# Shaping a minibinder for a DUF4194 protein

The target is a DUF4194 domain-containing protein from Bacteroidota.

Target sequence: MTTETTTTALPQLKEIFDKLRQGSYITHEQGSLHSALAENYEAYRTYFEPLGLNLIRHPRDFFFFHKEEAENTPPSSSLAGIAVFSFILIEATANDGKPVEEYLLTERFSIAGLPHLQTDRYKAHLRAVEIEDEAALRKLVRRMVNYGWVEYFPDDTFRFLRPFHRMFDKCQEISLAAEQETRGVLDGAPPEKKAIDPELN

Starting binder: NNNGKDRDALQETMLDVFFYYLSLYLKQFKQIIDEIRASGIGSEEEKEKRIEKLVAQLFERLAKQMLKRFKLLE

Predicted complex (target, then binder):
Amino acid sequence: MTTETTTTALPQLKEIFDKLRQGSYITHEQGSLHSALAENYEAYRTYFEPLGLNLIRHPRDFFFFHKEEAENTPPSSSLAGIAVFSFILIEATANDGKPVEEYLLTERFSIAGLPHLQTDRYKAHLRAVEIEDEAALRKLVRRMVNYGWVEYFPDDTFRFLRPFHRMFDKCQEISLAAEQETRGVLDGAPPEKKAIDPELN
Amino acid sequence: NNNGKDRDALQETMLDVFFYYLSLYLKQFKQIIDEIRASGIGSEEEKEKRIEKLVAQLFERLAKQMLKRFKLLE
């Protein structure tokens, strides 16, 4: 079955490609570009696919190129920054009394609203990974877009995506394996409770 | 195609370290909160200050260990 009419009849293909390859989103503000994508999504997706370009339609109705699964793994040079960033965000979320996993999976964040630069203690942790200001923090978050961990919106907000969500799935797997090991070995009291107790004081 | 295997092995090691320490942090962080809030010792303000102090110590310890492991894997 040929799809020539959908592929060859796709209007504004060059404009759409040029904008998406720059890392920009195509939103409702792009008018006819957005309408063309929305009305013919599968045709554009099929056209880009053999070029190694994975066209995504976000549930909030934006379009962007997403990297393949193998490209969703951050390079080692970014992992330290991402890890410290994540630890801070988890701590601040929990201290606000929010359910950490659910909040991080569903909430929309702004760079200016992040807790990371609000205390001297958080800033000190970020300095260890060379993140000293809002520009460096934004750069880290924007790098996560390249790995498909973050979806960045035109209003300078973002949300976490499925590869980031795998982090919690992996943590759950690690916890389950630890529980099975404990039952099989009859290790009584959990030693990690003792290690966390106020005796650190 | 065949490069994906080599990249997966290398990045899995560092990514595994990240997930291990994140999992450990999430577990121990929850333990600190649950134990102190249930303890009945001190005012609510005193409990929150203890939580903050213990969580900061936990964070520093685990983050240092994780970053040290990253350097060894480089």

All structures here, and all judgments that a change strengthens, weakens or preserves binding, are computed rather than measured.

## The middle of the two binder helices

A56D+R61L likely makes a poorer binder than the starting design, our first parent. In binder helix 2, A56 rests against target R121, while R61 has no stable partner. Aspartate could in principle pair with the target arginine, but the variant cannot be placed reliably, so neither substitution can be singled out.

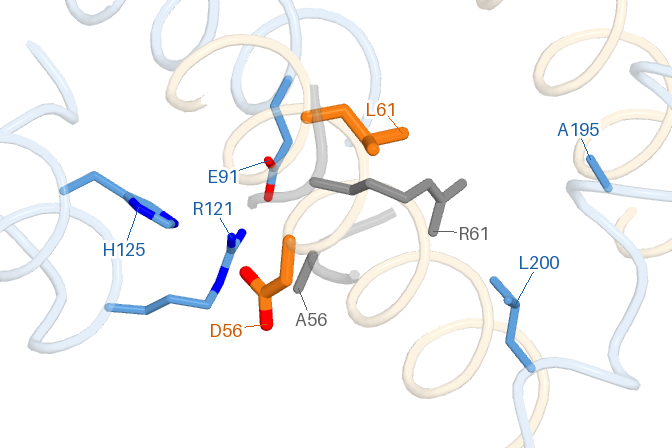
A56D+R61L overlaid on the parent's pose near target E91, R121 and H125, with old side chains gray, new ones orange and target residues blue. Here and below, any dashes link polar atoms that lie close in one sampled model; the description keeps to bonds found in a majority of the models.

The F18I+F19L mutant should bind less avidly than the parent. In helix 1, F18 lies against target A83, W149 and M167, and F19 against M167 and K170. The variant has no dependable pose; smaller aliphatic side chains may cover this largely hydrophobic surface less well.

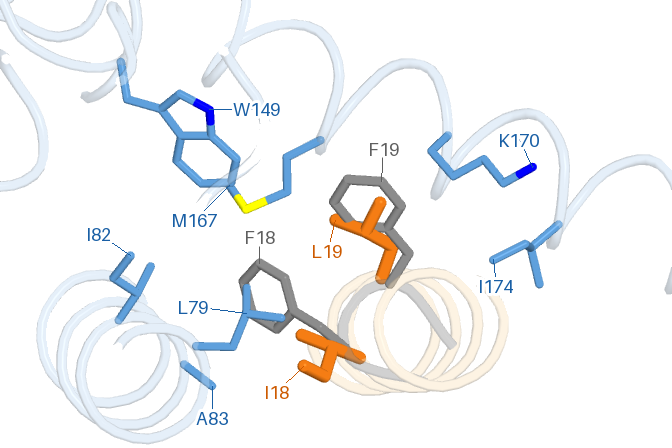
F18I+F19L overlaid on the parent's pose near target A83, W149, M167 and K170.

Modeling suggests that the binder loses affinity with E35D+A56I. E35 makes no lasting contact, which points tentatively to position 56, where branched isoleucine might crowd target R121. The variant's placement is too uncertain to confirm this.

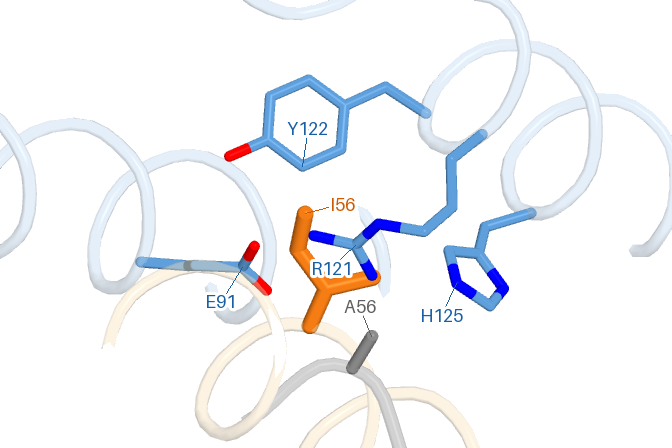
A56I overlaid on the parent's pose near target R121, Y122 and H125.

D16E+F59S likely gives a weaker binder. D16 has no steady partner in the parent, whereas F59 nestles among target F87, I88 and H125. Serine probably leaves that space unfilled, though no trustworthy complex emerges to show it.

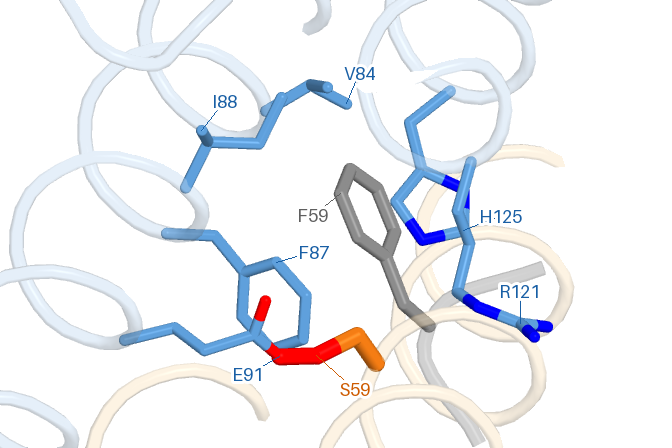
F59S beside target F87, I88 and H125.

The F19G+F59H mutant should hold the target less tightly than the parent. It removes the ring that meets target M167 and K170 and puts a more polar ring beside F87 and I88. With no reliable pose, the two effects cannot be separated, and the starting design remains the parent.

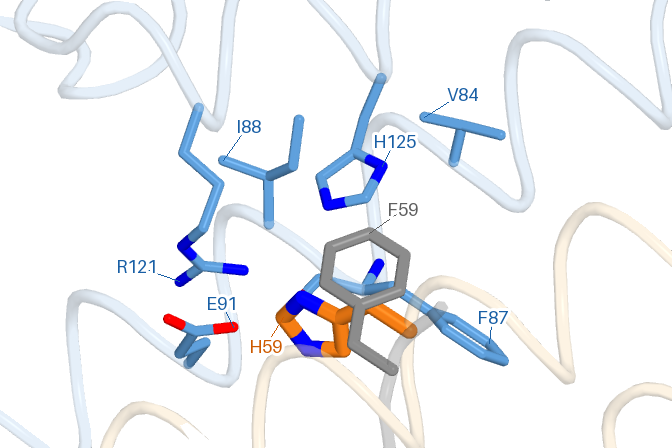
F59H overlaid on the parent's pose near target F87, I88 and H125.

With F19G+E60D, modeling suggests a large gain in affinity. The binder adopts a different pose, in which G19 only grazes target K170, C171 and I174. Where E60 merely brushed target H125, the shorter D60 hydrogen-bonds to it and forms a salt bridge with R121. Removing the ring may permit the shift, and aspartate may stabilize it, but neither is tested alone. This variant becomes the parent.

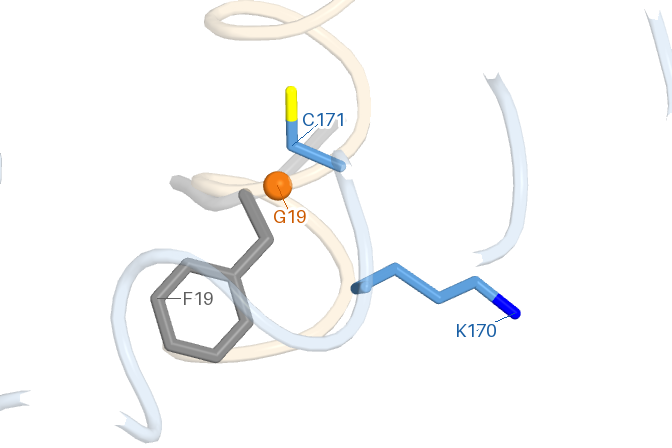
F19G near target K170 and C171, with the old binder overlaid on the new pose.

## Along helix 1 and the end of helix 2

R7V+F29R is likely a better binder than the parent. R7 hydrogen-bonds to target S24 and the backbones of Q22 and N146; valine gives up these bonds and simply rests on G23. F29 has no stable contact in the current pose, whereas R29 hydrogen-bonds to target N95 and the backbone of A94. A long hydrogen-bond donor plausibly suits that polar edge. Binder D6 also gains a salt bridge with target K67, and both substitutions are carried forward.

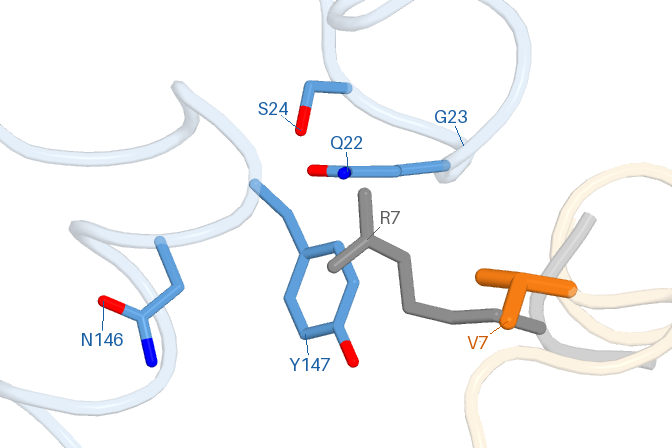
R7V beside target Q22, G23, S24 and N146.

The M14F+F70T mutant should bind much as the parent does. F14 keeps target L79, A83 and M167 but loses P75 and W149. In helix 2, T70 keeps target A80 and exchanges P75 and A83 for L79. This nonpolar patch seems to accept several shapes. The parent stays, as it does after any tie.

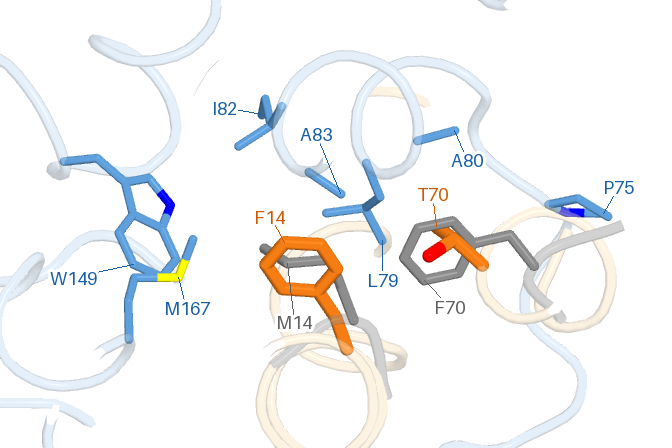
M14F+F70T among target P75, L79, A80, A83 and M167.

Modeling suggests that the binder gains affinity with L10Q+L72E. L10 leans on target T73, while Q10 lies against P75 and hydrogen-bonds to the backbone of S76. Nearby, binder T13 gains a hydrogen bond to the backbone of target T73. Position 72 hardly engages the target before or after, so the likelier explanation is that glutamine's amide suits the exposed loop backbone. This variant is the new parent.

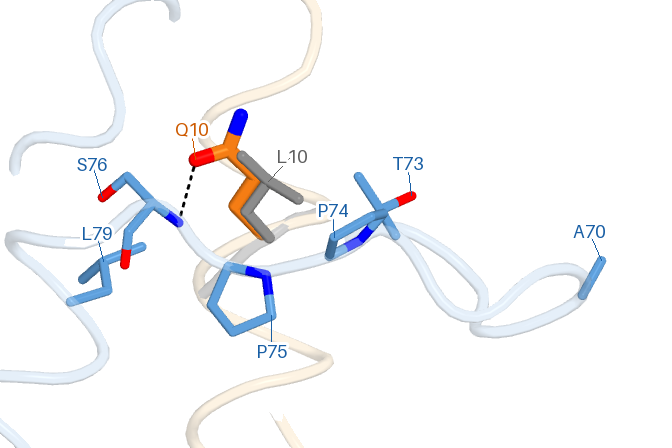
L10Q beside target T73, P75 and S76.

G19W+L62M is likely on par with the parent. Tryptophan reaches target R166, M167, K170 and I174 and adds backbone hydrogen bonds, while M62 meets target F87 as leucine did. Binder M14 loses touch with target M167, perhaps offsetting the gain. In this pose, position 19 apparently need not be small.

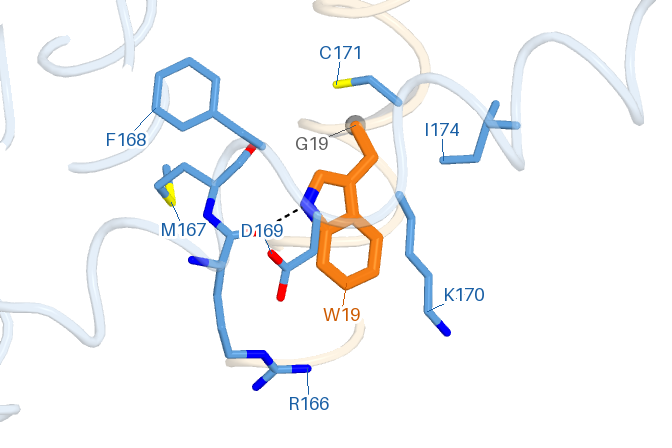
G19W among target R166, M167, K170 and I174.

The D8V+Q11M mutant should bind about as avidly as the parent. V8 settles against target R21, F65 and K67, where aspartate made only glancing contact. M11 adds target W149 but forfeits glutamine's hydrogen bonds to target Y25 and the G23 backbone. Added packing may balance the lost polar bonds.

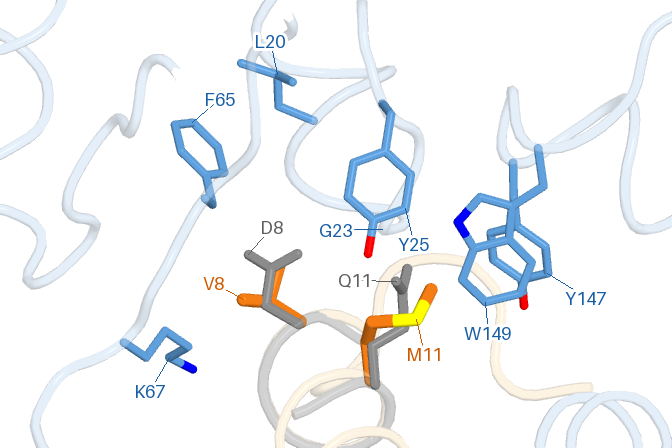
D8V+Q11M near target G23, Y25, F65, K67 and W149.

In the model, the binder retains its affinity with V7T+D8M. T7 lets go of target Q22 and G23, while the long M8 reaches target G23, Y25 and F64. Contact seems to pass from one binder position to its neighbor without net benefit.

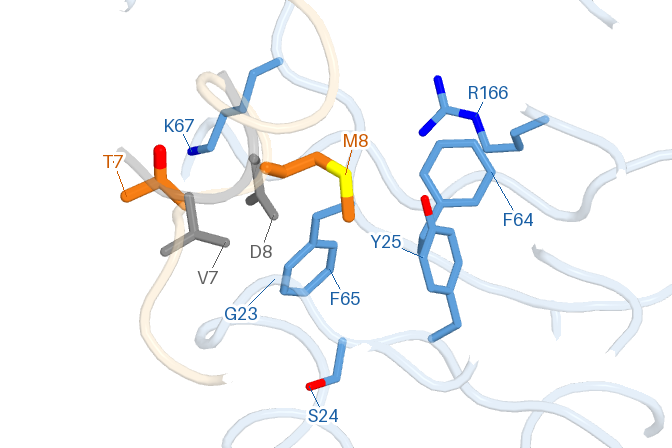
V7T+D8M near target G23, Y25 and F64.

## Around target F87

Y21F+S23E likely matches the parent. In helix 1, residue 21 only skims target F87 with or without its hydroxyl. E23 touches target C171 and I174 as serine did, and its charge finds no partner, which may explain the lack of change.

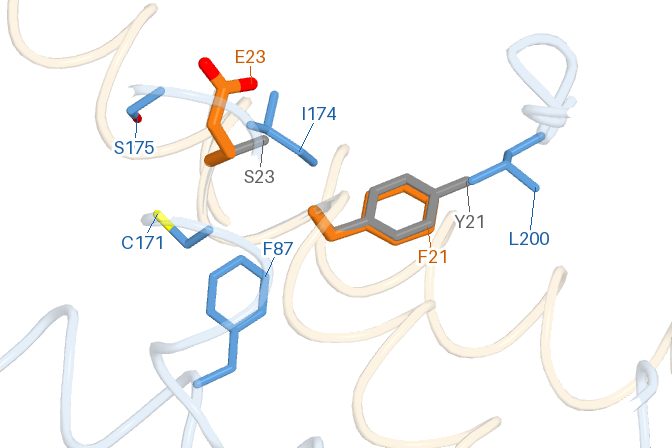
Y21F+S23E near target F87, C171 and I174.

The V7P+F59H mutant should bind as well as the parent. Proline preserves valine's contacts with target Q22 and G23. H59 loses target Y122 and H125 but stays against F87, I88 and E91, adding a hydrogen bond to the F87 backbone. F59H fared worse when paired with F19G in the starting design, so its effect appears to depend on the pose or the accompanying substitutions.

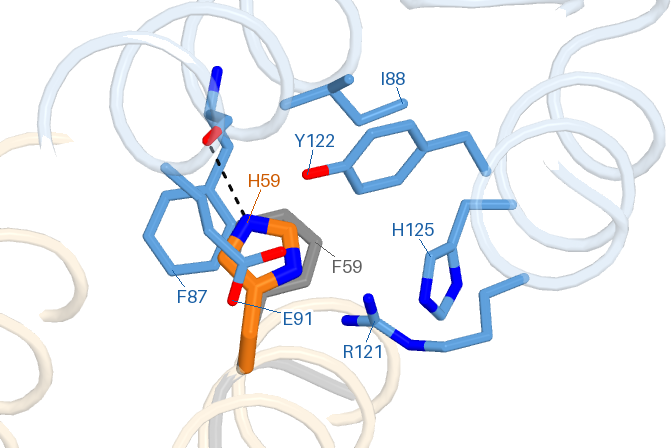
F59H among target F87, I88, E91, Y122 and H125.

Modeling suggests that affinity holds with F18H+A63T. H18 keeps target A83, S86, F87 and M167, losing I90, and T63 meets target F87 and H125 just as alanine did. A flat ring may be what position 18 needs, although the earlier isoleucine was tested in another parent and alongside F19L.

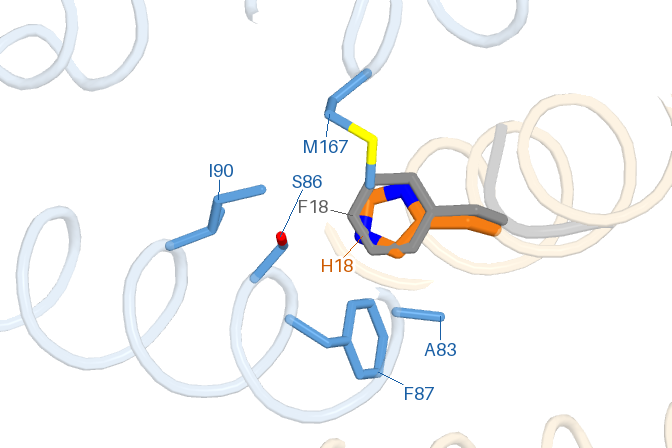
F18H among target A83, S86, F87, I90 and M167.

## The rim of the interface

Q10L+K64L is likely a poorer binder than the parent. Residue 64 touches target H125 either way. L10 lies along target T73, P74 and P75, but its side chain cannot hydrogen-bond to the S76 backbone. Glutamine now comes out ahead of leucine in both directions, with different companion substitutions, which supports a polar residue here without isolating its effect.

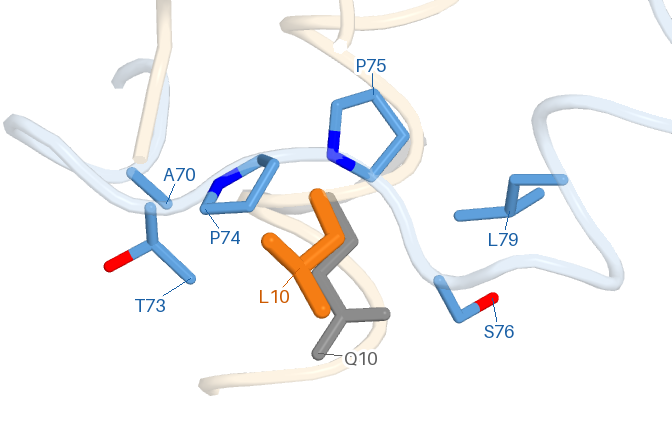
Q10L beside target T73, P74, P75 and S76.

The D16H+D60Q mutant should bind much like the parent. H16 gives up a salt bridge with target K170 but also removes a negative charge near target E69, so those effects may cancel. Q60 keeps the hydrogen bond to target H125 and replaces the R121 salt bridge with a bond to that residue's backbone. Since E60 carried a charge yet scarcely engaged in the starting pose, well-placed hydrogen bonds may matter more here than charge.

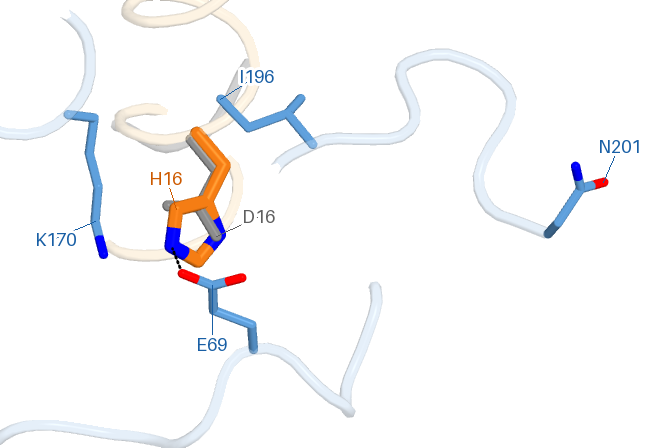
D16H near target E69 and K170.

With Y25L+F70I, modeling suggests that the binder keeps its affinity. Binder L25 holds on to target F87 but loses E91, and I70 holds on to target P75 and A80 but loses A83. Binder Y21 now leans on target F87, perhaps compensating. Neither replaced ring appears essential.

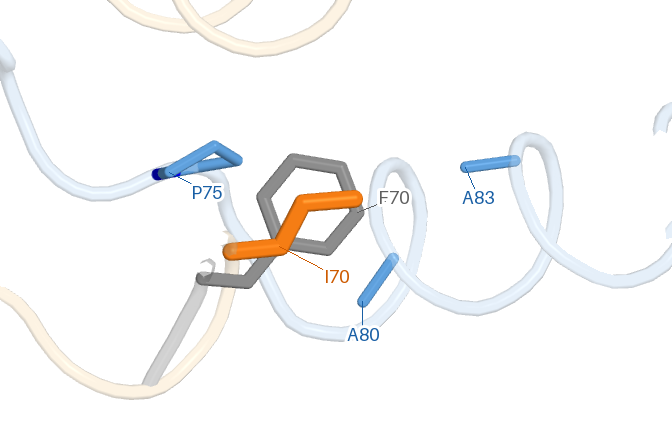
F70I beside target P75, A80 and A83.

## The interface as a whole

The best design carries R7V+L10Q+F19G+F29R+E60D+L72E. It is predicted to bind far better than the start, and its interface is modeled with confidence.

Final binder: NNNGKDVDAQQETMLDVFGYYLSLYLKQRKQIIDEIRASGIGSEEEKEKRIEKLVAQLFDRLAKQMLKRFKELE

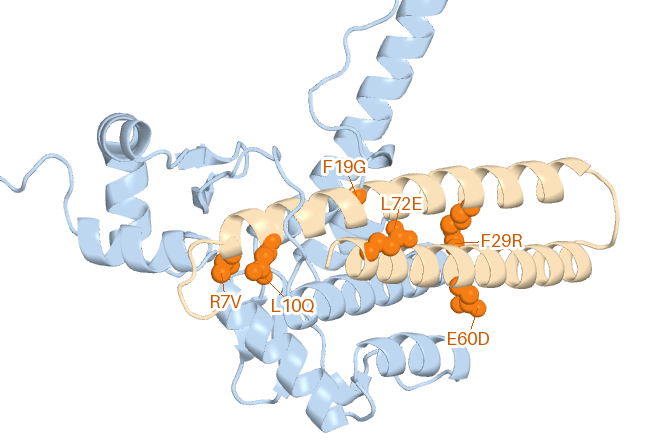
The final complex, with the target pale blue, the binder pale orange and side chains that differ from the start as orange spheres.

The predictions favor a hydrophobic core spread over both binder helices. M14, F18 and L22 cover target L79, A83, F87, I90 and M167, while F59, M66 and L67 cover target V84, F87 and I88. Rings seem the safest choice at binder positions 18 and 59, where histidine is tolerated in the final pose.

Around that core, they favor polar side chains with specific partners: glutamine at 10 for the target loop at S76, arginine at 29 for target A94 and N95, and aspartate or glutamine at 60 for target R121 and H125. These preferences are inferred from paired substitutions. Binder positions 8, 19, 25 and 70 accept varied side chains in the final pose, and extra contacts at 8 or 19 bring no predicted gain.

The weaker predictions argue against enlarging binder A56, shrinking F59 to serine, making F18 and F19 aliphatic together, or returning position 10 to leucine.